An arginine projects from a helix of the target, a bacterial putative pre-16S rRNA nuclease, offering a binder both a charged tip to pair with and a long stem to lean against. Around it lie isoleucine-rich helical surfaces and several lysines.

The target's sequence is: MGRILGVDYGDARVGLALTDKIKIIASPYKTLSNTNLDILLNEIDYVIKEKSVESIVLGKPIGLNGKETKQTKKVILFSKKLSKFKIPIFFEDERFSSISAKKSLVKEKIKTGYNKGLIDQRSAAIFLQSFLDKTKNSD

The starting design, a 92-residue minibinder, is: MKKKGGGTEEEKRKERIERMMKYYRILIRAATQIYQYYLELIEELAKKLDEEGEEDEEDEKELEKYIKEFIRAMKVHDKLWEEYEEFEDLLD

A model of the two together, with the target as the first chain:
Amino acid sequence: MGRILGVDYGDARVGLALTDKIKIIASPYKTLSNTNLDILLNEIDYVIKEKSVESIVLGKPIGLNGKETKQTKKVILFSKKLSKFKIPIFFEDERFSSISAKKSLVKEKIKTGYNKGLIDQRSAAIFLQSFLDKTKNSD
Amino acid sequence: MKKKGGGTEEEKRKERIERMMKYYRILIRAATQIYQYYLELIEELAKKLDEEGEEDEEDEKELEKYIKEFIRAMKVHDKLWEEYEEFEDLLD
Repeated sequence: MGRILGVDYGDARVGLALTDKIKIIASPYKTLSNTNLDILLNEIDYVIKEKSVESIVLGKPIGLNGKETKQTKKVILFSKKLSKFKIPIFFEDERFSSISAKKSLVKEKIKTGYNKGLIDQRSAAIFLQSFLDKTKNSD
Repeated sequence: MKKKGGGTEEEKRKERIERMMKYYRILIRAATQIYQYYLELIEELAKKLDEEGEEDEEDEKELEKYIKEFIRAMKVHDKLWEEYEEFEDLLD
């Protein structure tokens, strides 16, 4: 069985998370630079092959009013680039996870020398875990 | 004469590894809940400071404290995850 890759797409950085092989728990994995799309896609391709990823969960940042934002459109376009890998892509709505914490921290008020990529990875893991919990029947 | 009293030695080894992995999943979920909790505290306090124009130095000190606890909980989580992945590899 393969893992699920969570992707938190941002203009500067892309946060990655992975599930375990039986898709019960999600964990932060790494943060990639988003300075060149071809390089980014190659790095994601490497992760897909190296970690036996069978599907992708892409965070979808929708505005609080339910309308698509400029960032929403960028994420949708990015998902079309990911479709070249020929594995299923699912969206997870970021409005109802702890994505709010990410936005507050990204306001750079929390810049104390900590790596901002750590937040991106954790954001990816949070919504990936939410996706798993919704699709798994717990005993 | 020996009949089937259980699985093979390999099956028993895999069962022990799978049981340990189950315990690790419980620990990893708990560690995740802890660092998520500190992220929520960080968000609430950062939002308060943003609304008040950063005039409360006690709240800023508390924010740094929550960030340190978040990092500590994150490191615990990451160590558990590394060990969990080692068990996963033993099953392959």

The binder presents two helices. The second crosses that arginine, R122, pairing its own D78 with it, and continues to the target's strand and loop residues from T19 to S27. The first runs past the target's I25, Q129 and I126. All structures here are predictions, and every change in binding comes from a computational model that scores those predicted interfaces, with nothing measured. Each mutant is made from the running best and compared with it.

What does M74A do in the binder's second helix? The mutant is expected to be a stronger binder, and it becomes the running best. The methionine lay against the target's L118 and R122. Alanine gives up L118 but stays against R122, which now hydrogen-bonds to the binder's backbone at this position. A small side chain probably lets the arginine approach the helix more closely.

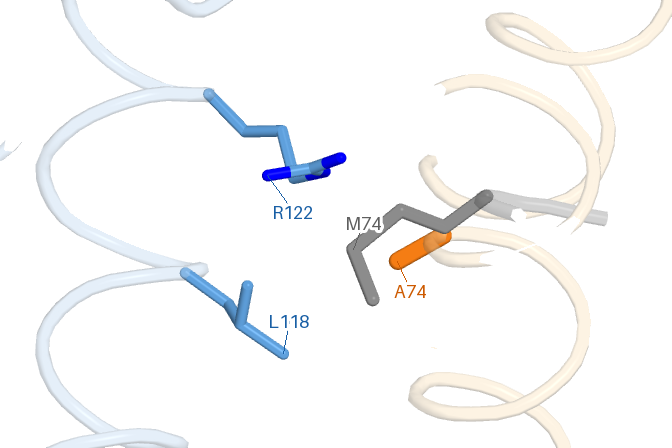
M74A is shown beside the target's L118 and R122, with the old side chain gray, the new one orange and target residues blue. The close-ups each come from a single predicted structure, whose polar contacts are dashed; the text follows the consensus of the predictions, so the two can differ.

How does H77Q, one turn along, compare? Predicted affinity is about the same, so histidine stays. Its ring rested on the target's S27 and P28, whereas glutamine only grazes P28 and R122. Since loosening this contact costs so little, the ring seems to be a minor contributor.

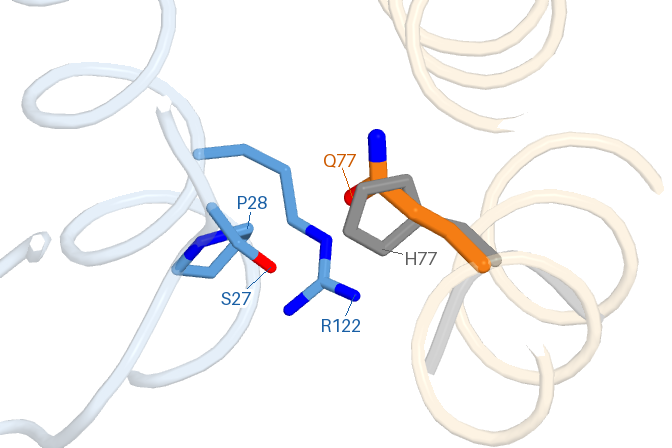
H77Q is shown with the target's S27, P28 and R122.

What follows from R29N+Y35W+D50L in the first helix? The combination is predicted to be harmless but brings no gain, and it is set aside. Asparagine loses the binder arginine's salt bridge to the target's D133 and its contact with Q129. The larger ring at 35 keeps the target's R122 and adds I126, while leucine at 50 meets K102 in place of L105. Gains and losses may cancel, or each may be small.

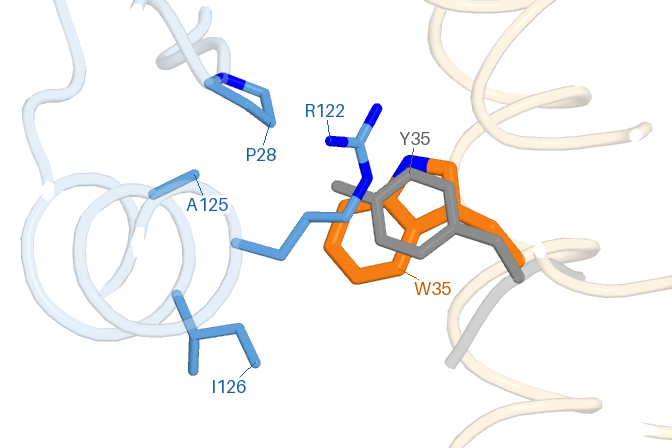
Y35W is shown with the target's P28, R122, A125 and I126.

How does the binder fare with R25Y? Predicted affinity is far lower, and arginine is retained. Both side chains lie against the target's I24 and I25, and tyrosine even adds a hydrogen bond to K136. Elsewhere, the binder's R29 leaves the target's I25 and sits near the like-charged K136, while contacts with V106 and K109 are lost. A rigid ring may unsettle the first helix, though the local contacts do not explain so large a drop.

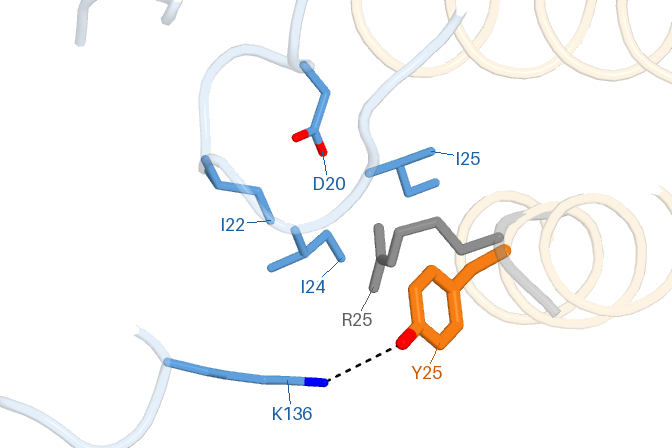
R25Y is shown with the target's D20, I22, I24, I25 and K136.

What is the effect of L39Q+I42V+A74V? This mutant is expected to be a much weaker binder and is dropped. The binder's L39 reached the target's I99 and I119, but polar glutamine only brushes I119. Valine at 42 falls away from the target's V106, and valine at 74 meets R122 without the backbone hydrogen bond. Lost hydrophobic contact and crowding of the arginine are both plausible causes.

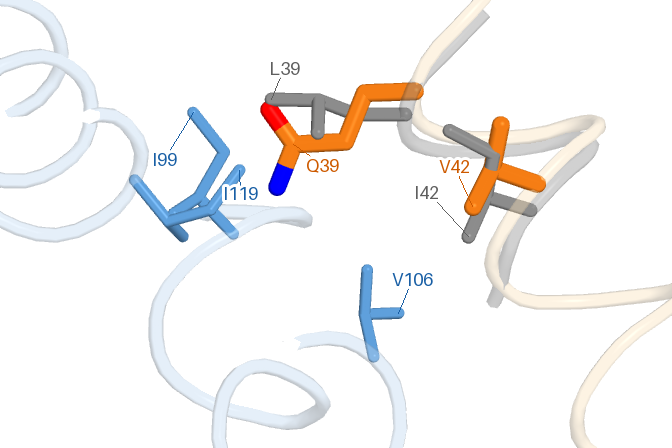
L39Q and I42V are shown with the target's I99, V106 and I119.

What happens with E43A, in the first helix? It is superior by the score and joins the running best. Glutamate lay against the target's K102 and V106 without forming a salt bridge. Alanine keeps the K102 contact, and the binder's E40 now reaches the target's I99. Removing an unpaired charge and some bulk may let the helices settle together.

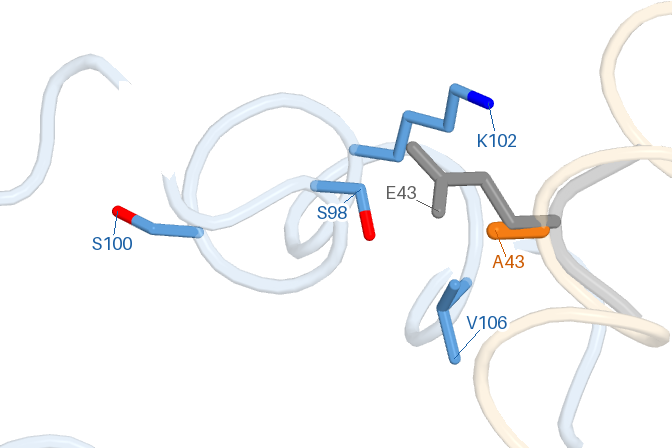
E43A is shown with the target's S98, S100, K102 and V106.

And what of Q36M, two turns earlier? The mutation is predicted to be helpful and is carried forward. Glutamine already lay between the target's I99 and I126, and methionine keeps both while adding S98. A flexible nonpolar chain plausibly suits those isoleucines better than an amide does. The binder's E40 and D50 also gain salt bridges to the target's K102 and K109, respectively, although R29 loses its bridge to D133.

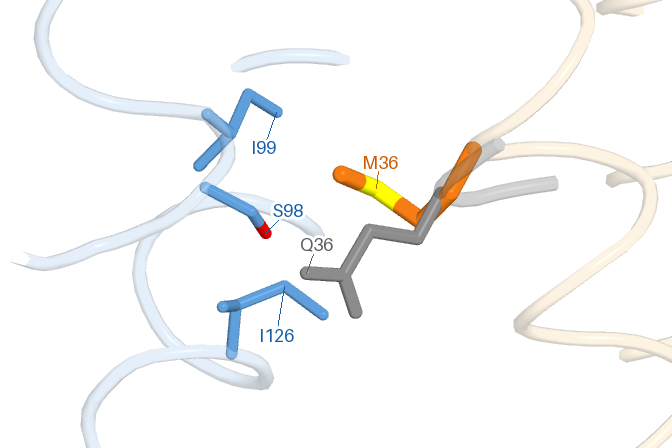
Q36M is shown with the target's S98, I99 and I126.

Where does I28M+T32N+M36V leave the design? It is about level by the score, and the running best stands. Methionine at 28 touches the target's I25 as isoleucine did, and asparagine at 32 gives up a faint contact with I126. Valine at 36 is still nonpolar but retains only I126. The binder's E40 loses its salt bridge to K102 while R29 regains the one to D133, which may offset the losses.

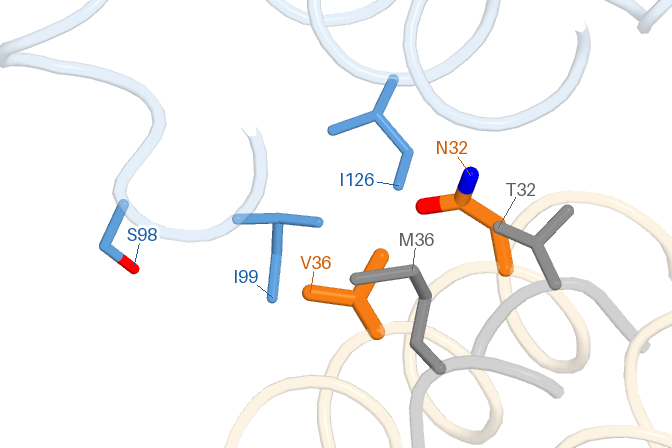
M36V and T32N are shown with the target's S98, I99 and I126.

What comes of Y35M+L39Q+L49M? Together they are predicted to be very harmful, and none is kept. The binder shifts on the target. Methionine at 35 hardly reaches R122, glutamine at 39 leaves I99 and I119 for glancing contacts with F96 and I126, and position 49 loses its light touch on K109. Both mutants containing L39Q fare badly, which suggests that this position needs a hydrophobic residue, though neither isolates the mutation.

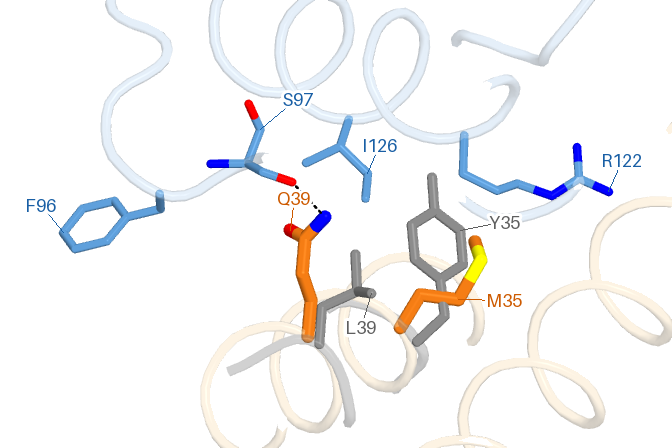
L39Q and Y35M are shown near the target's F96, S97, R122 and I126, with the old binder laid onto the new pose.

How does I42W turn out? Predicted affinity is lower, so the mutation is not adopted. Isoleucine rested on the target's V106, and tryptophan touches both V106 and I110, with added salt bridges elsewhere. The contacts alone do not account for the loss. The large ring may simply fit awkwardly between the two proteins.

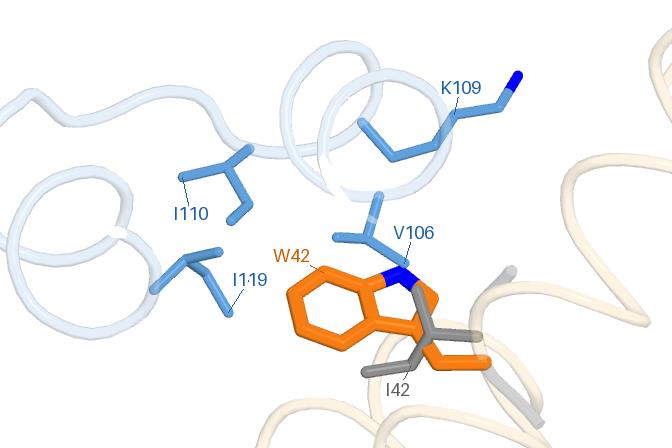
I42W is shown with the target's V106, K109, I110 and I119.

What does A43L do next door? The mutant is far inferior by the score, and alanine remains. Leucine keeps the target's K102 and adds I99, but the binder's M36 loses I99 and E40 loses its salt bridge to K102. The added bulk appears to gain its contact at the expense of its neighbors.

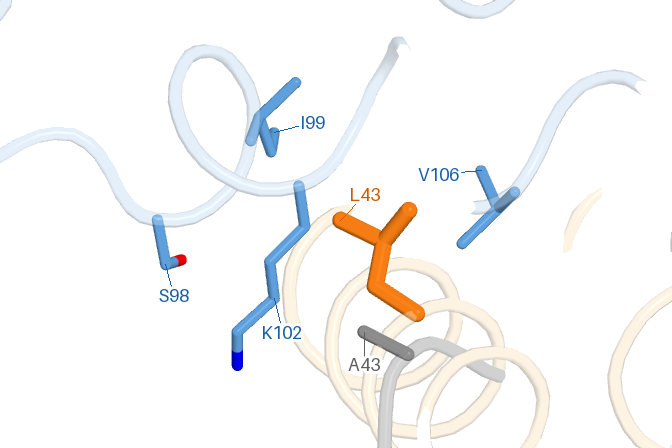
A43L is shown with the target's S98, I99, K102 and V106.

What is the result of A46F+L49M+E88H? A weaker binder is expected, and the running best is unchanged. Phenylalanine at 46 adds the target's E108 to L105 and K109, while position 49 drifts from K109 and the binder's D50 loses its salt bridge there. Histidine at 88 lacks glutamate's salt bridge to the target's R3 and hydrogen bond to the K21 backbone, although the binder's E85 picks up R3. Either region could be responsible.

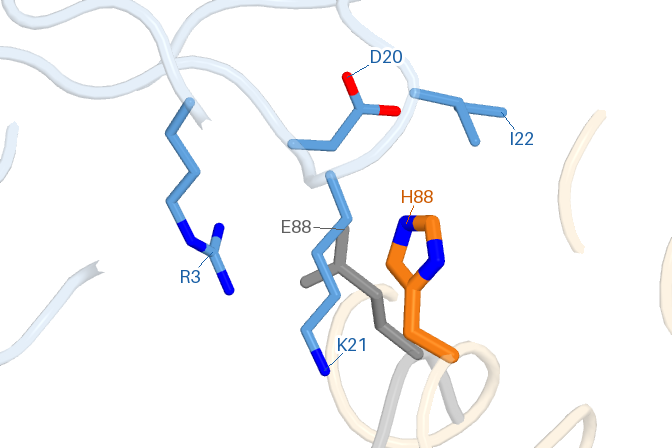
E88H is shown with the target's R3, D20, K21 and I22.

How does D50Q compare? It is predicted to be harmless, with no benefit, so aspartate stays. Aspartate paired with the target's K109 but also sat near the like-charged E108. Neutral glutamine has neither interaction and only skims L105. The attraction and repulsion may have roughly balanced.

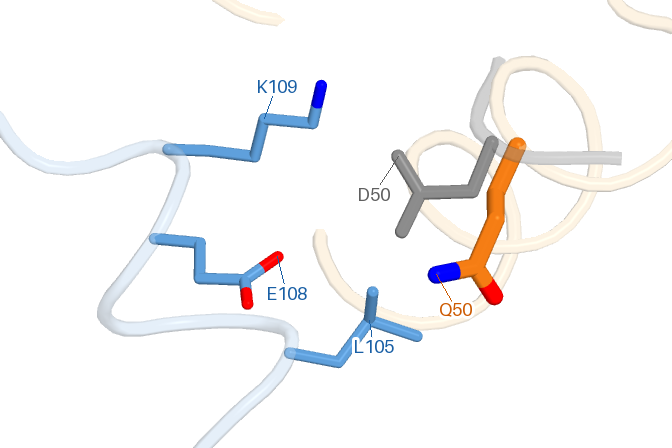
D50Q is shown with the target's L105, E108 and K109.

What about D50N+F70L+E88D? The mutant is inferior by the score and is discarded. Asparagine at 50 trades the charge interactions for hydrogen bonds to the target's E108 and K109. The ring at 70 lay against the target's L118, I119 and R122, whereas leucine only grazes V106 and I119. The shorter acid at 88 pairs with K21 but loses R3 and the backbone hydrogen bond. Because other neutral residues were tolerated at 50, positions 70 and 88 are the likelier causes.

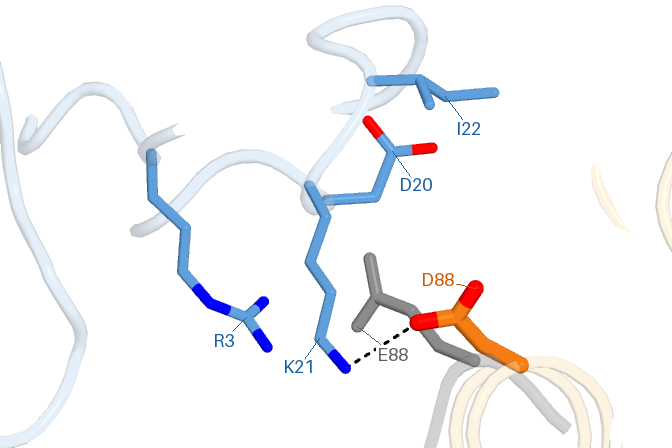
E88D is shown with the target's R3, D20, K21 and I22.

What does L39F+I42V+E85I bring? Predicted affinity is higher, and all three mutations enter the running best. Phenylalanine at 39 keeps the target's I99 and exchanges I119 for K102 and V106. Valine at 42 still meets V106, and isoleucine at 85 comes lightly against R3. The binder's R29 also recovers its contacts with I25, Q129 and D133. A broad ring beside a trimmed neighbor may fit this helical face well, but no single mutation can be credited.

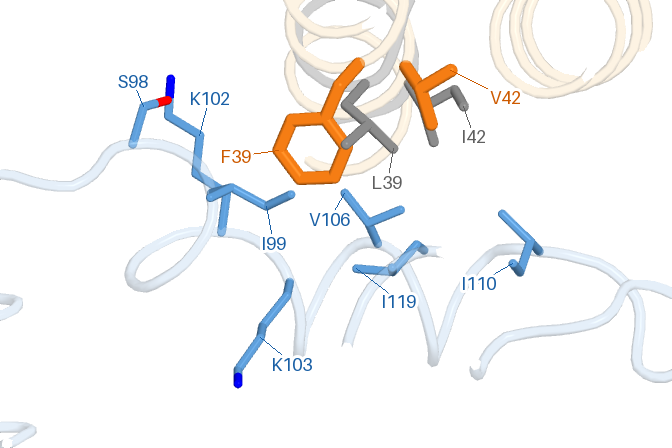
L39F and I42V are shown with the target's S98, I99, K102, K103, V106, I110 and I119.

How does A43I fare on this background? It is predicted to be harmful and is left out. Isoleucine touches the target's K102 as alanine did, but the binder's F39 and E40 lose their contact and salt bridge with that lysine, and A46 leaves V106. With glutamate, leucine and isoleucine all trailing alanine, small size seems to be what matters here.

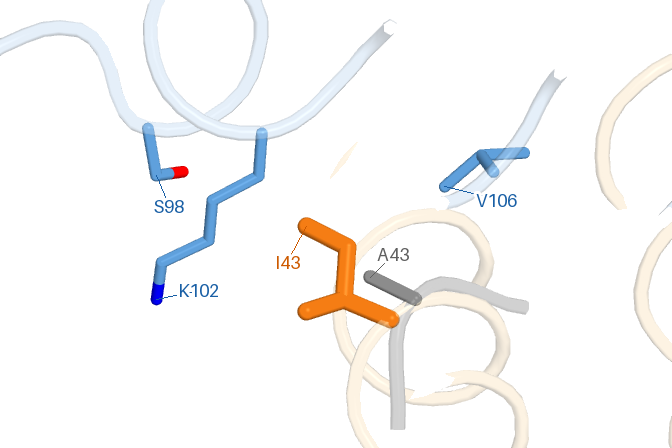
A43I is shown with the target's S98, K102 and V106.

What does E40D change? Predicted affinity hardly moves, and glutamate is kept. It made a hydrogen bond to the target's S98 and a salt bridge to K102, both of which the shorter aspartate reduces to glancing contacts. Those bonds may be worth little, or the binder's F39 may compensate by reaching K103 and I119.

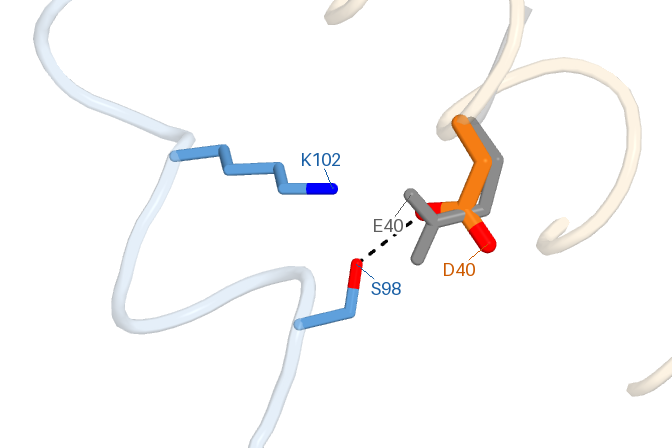
E40D is shown with the target's S98 and K102.

What is the outcome of F39I+K47Q+F70Y? This mutant is expected to be a weaker binder and is not carried forward. Isoleucine at 39 holds the target's I99 and V106 but loses K102, and the binder's V42 and A46 both leave V106. Position 47 brushes L105 as before. Tyrosine at 70 keeps I119 and R122, adds I110 and N115, and hydrogen-bonds to N115 and R122. Looser packing along the first helix may outweigh those additions, or the hydroxyl may itself carry a cost.

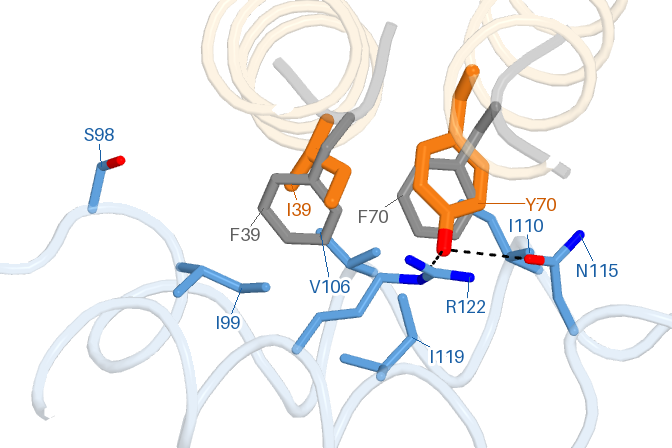
F39I and F70Y are shown with the target's S98, I99, V106, I110, N115, I119 and R122.

What does Y23G do in the first helix? The two designs are about equal by the score, so tyrosine stays. Neither residue makes a lasting contact with the target, which probably explains the indifference, though the binder's K22 and R25 now touch the target's D139. Glycine generally destabilizes helices, but no such cost is evident here.

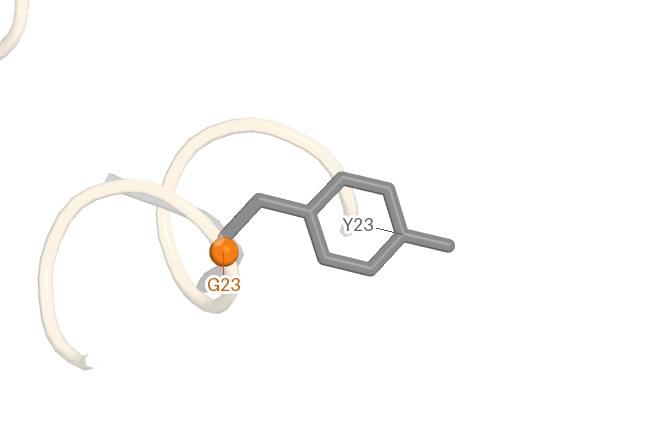
Y23G is shown with no target residue close enough to be drawn.

The best design overall carries Q36M+L39F+I42V+E43A+M74A+E85I. It is expected to be a much stronger binder than the starting design, and its interface is predicted with confidence.

Its sequence is: MKKKGGGTEEEKRKERIERMMKYYRILIRAATQIYMYYFELVAELAKKLDEEGEEDEEDEKELEKYIKEFIRAAKVHDKLWEEYIEFEDLLD

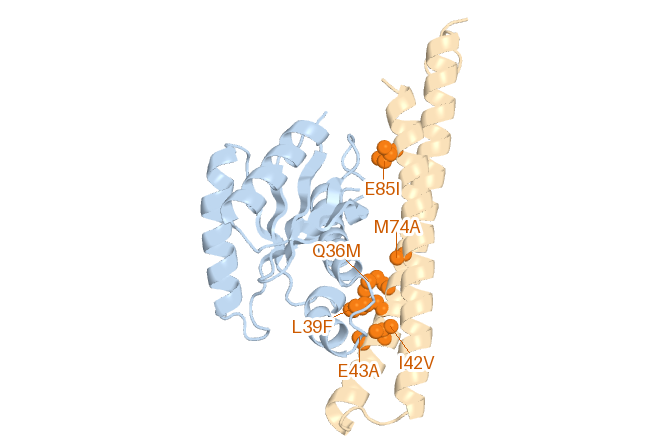
The whole final complex is shown with the target pale blue, the binder pale orange and side chains that differ from the start as orange spheres.

Against this target, the predictions favor nonpolar side chains of well-matched size along the binder's first helix. Methionine at 36 spans the target's I99 and I126, and alanine at 43 leaves room beside K102. Phenylalanine at 39 with valine at 42 covers I99, K102 and V106, though that pair was favored only as part of a combination. Around the target's R122, the preferred arrangement is alanine at 74, with aromatic rings at 35 and 70 and an aspartate at 78. Toward the target's loop, the best design retains R25 against I24 and I25, W81 across T19, D20, I25 and S27, and E88 reaching R3 and the K21 backbone. D78 and W81 were never varied, so their value is inferred from contacts alone.

The predictions disfavor larger side chains at 43, tryptophan at 42, methionine at 74 and tyrosine at 25. Evidence from combined mutations also argues against a polar residue at 39 and against replacing F70 or E88. Positions 23, 40, 50 and 77 tolerate the single changes tried, even where a salt bridge disappears. Extra contacts are no guarantee of higher predicted affinity, and the favored side chains appear to be those that fill their own space without pushing their neighbors off the target.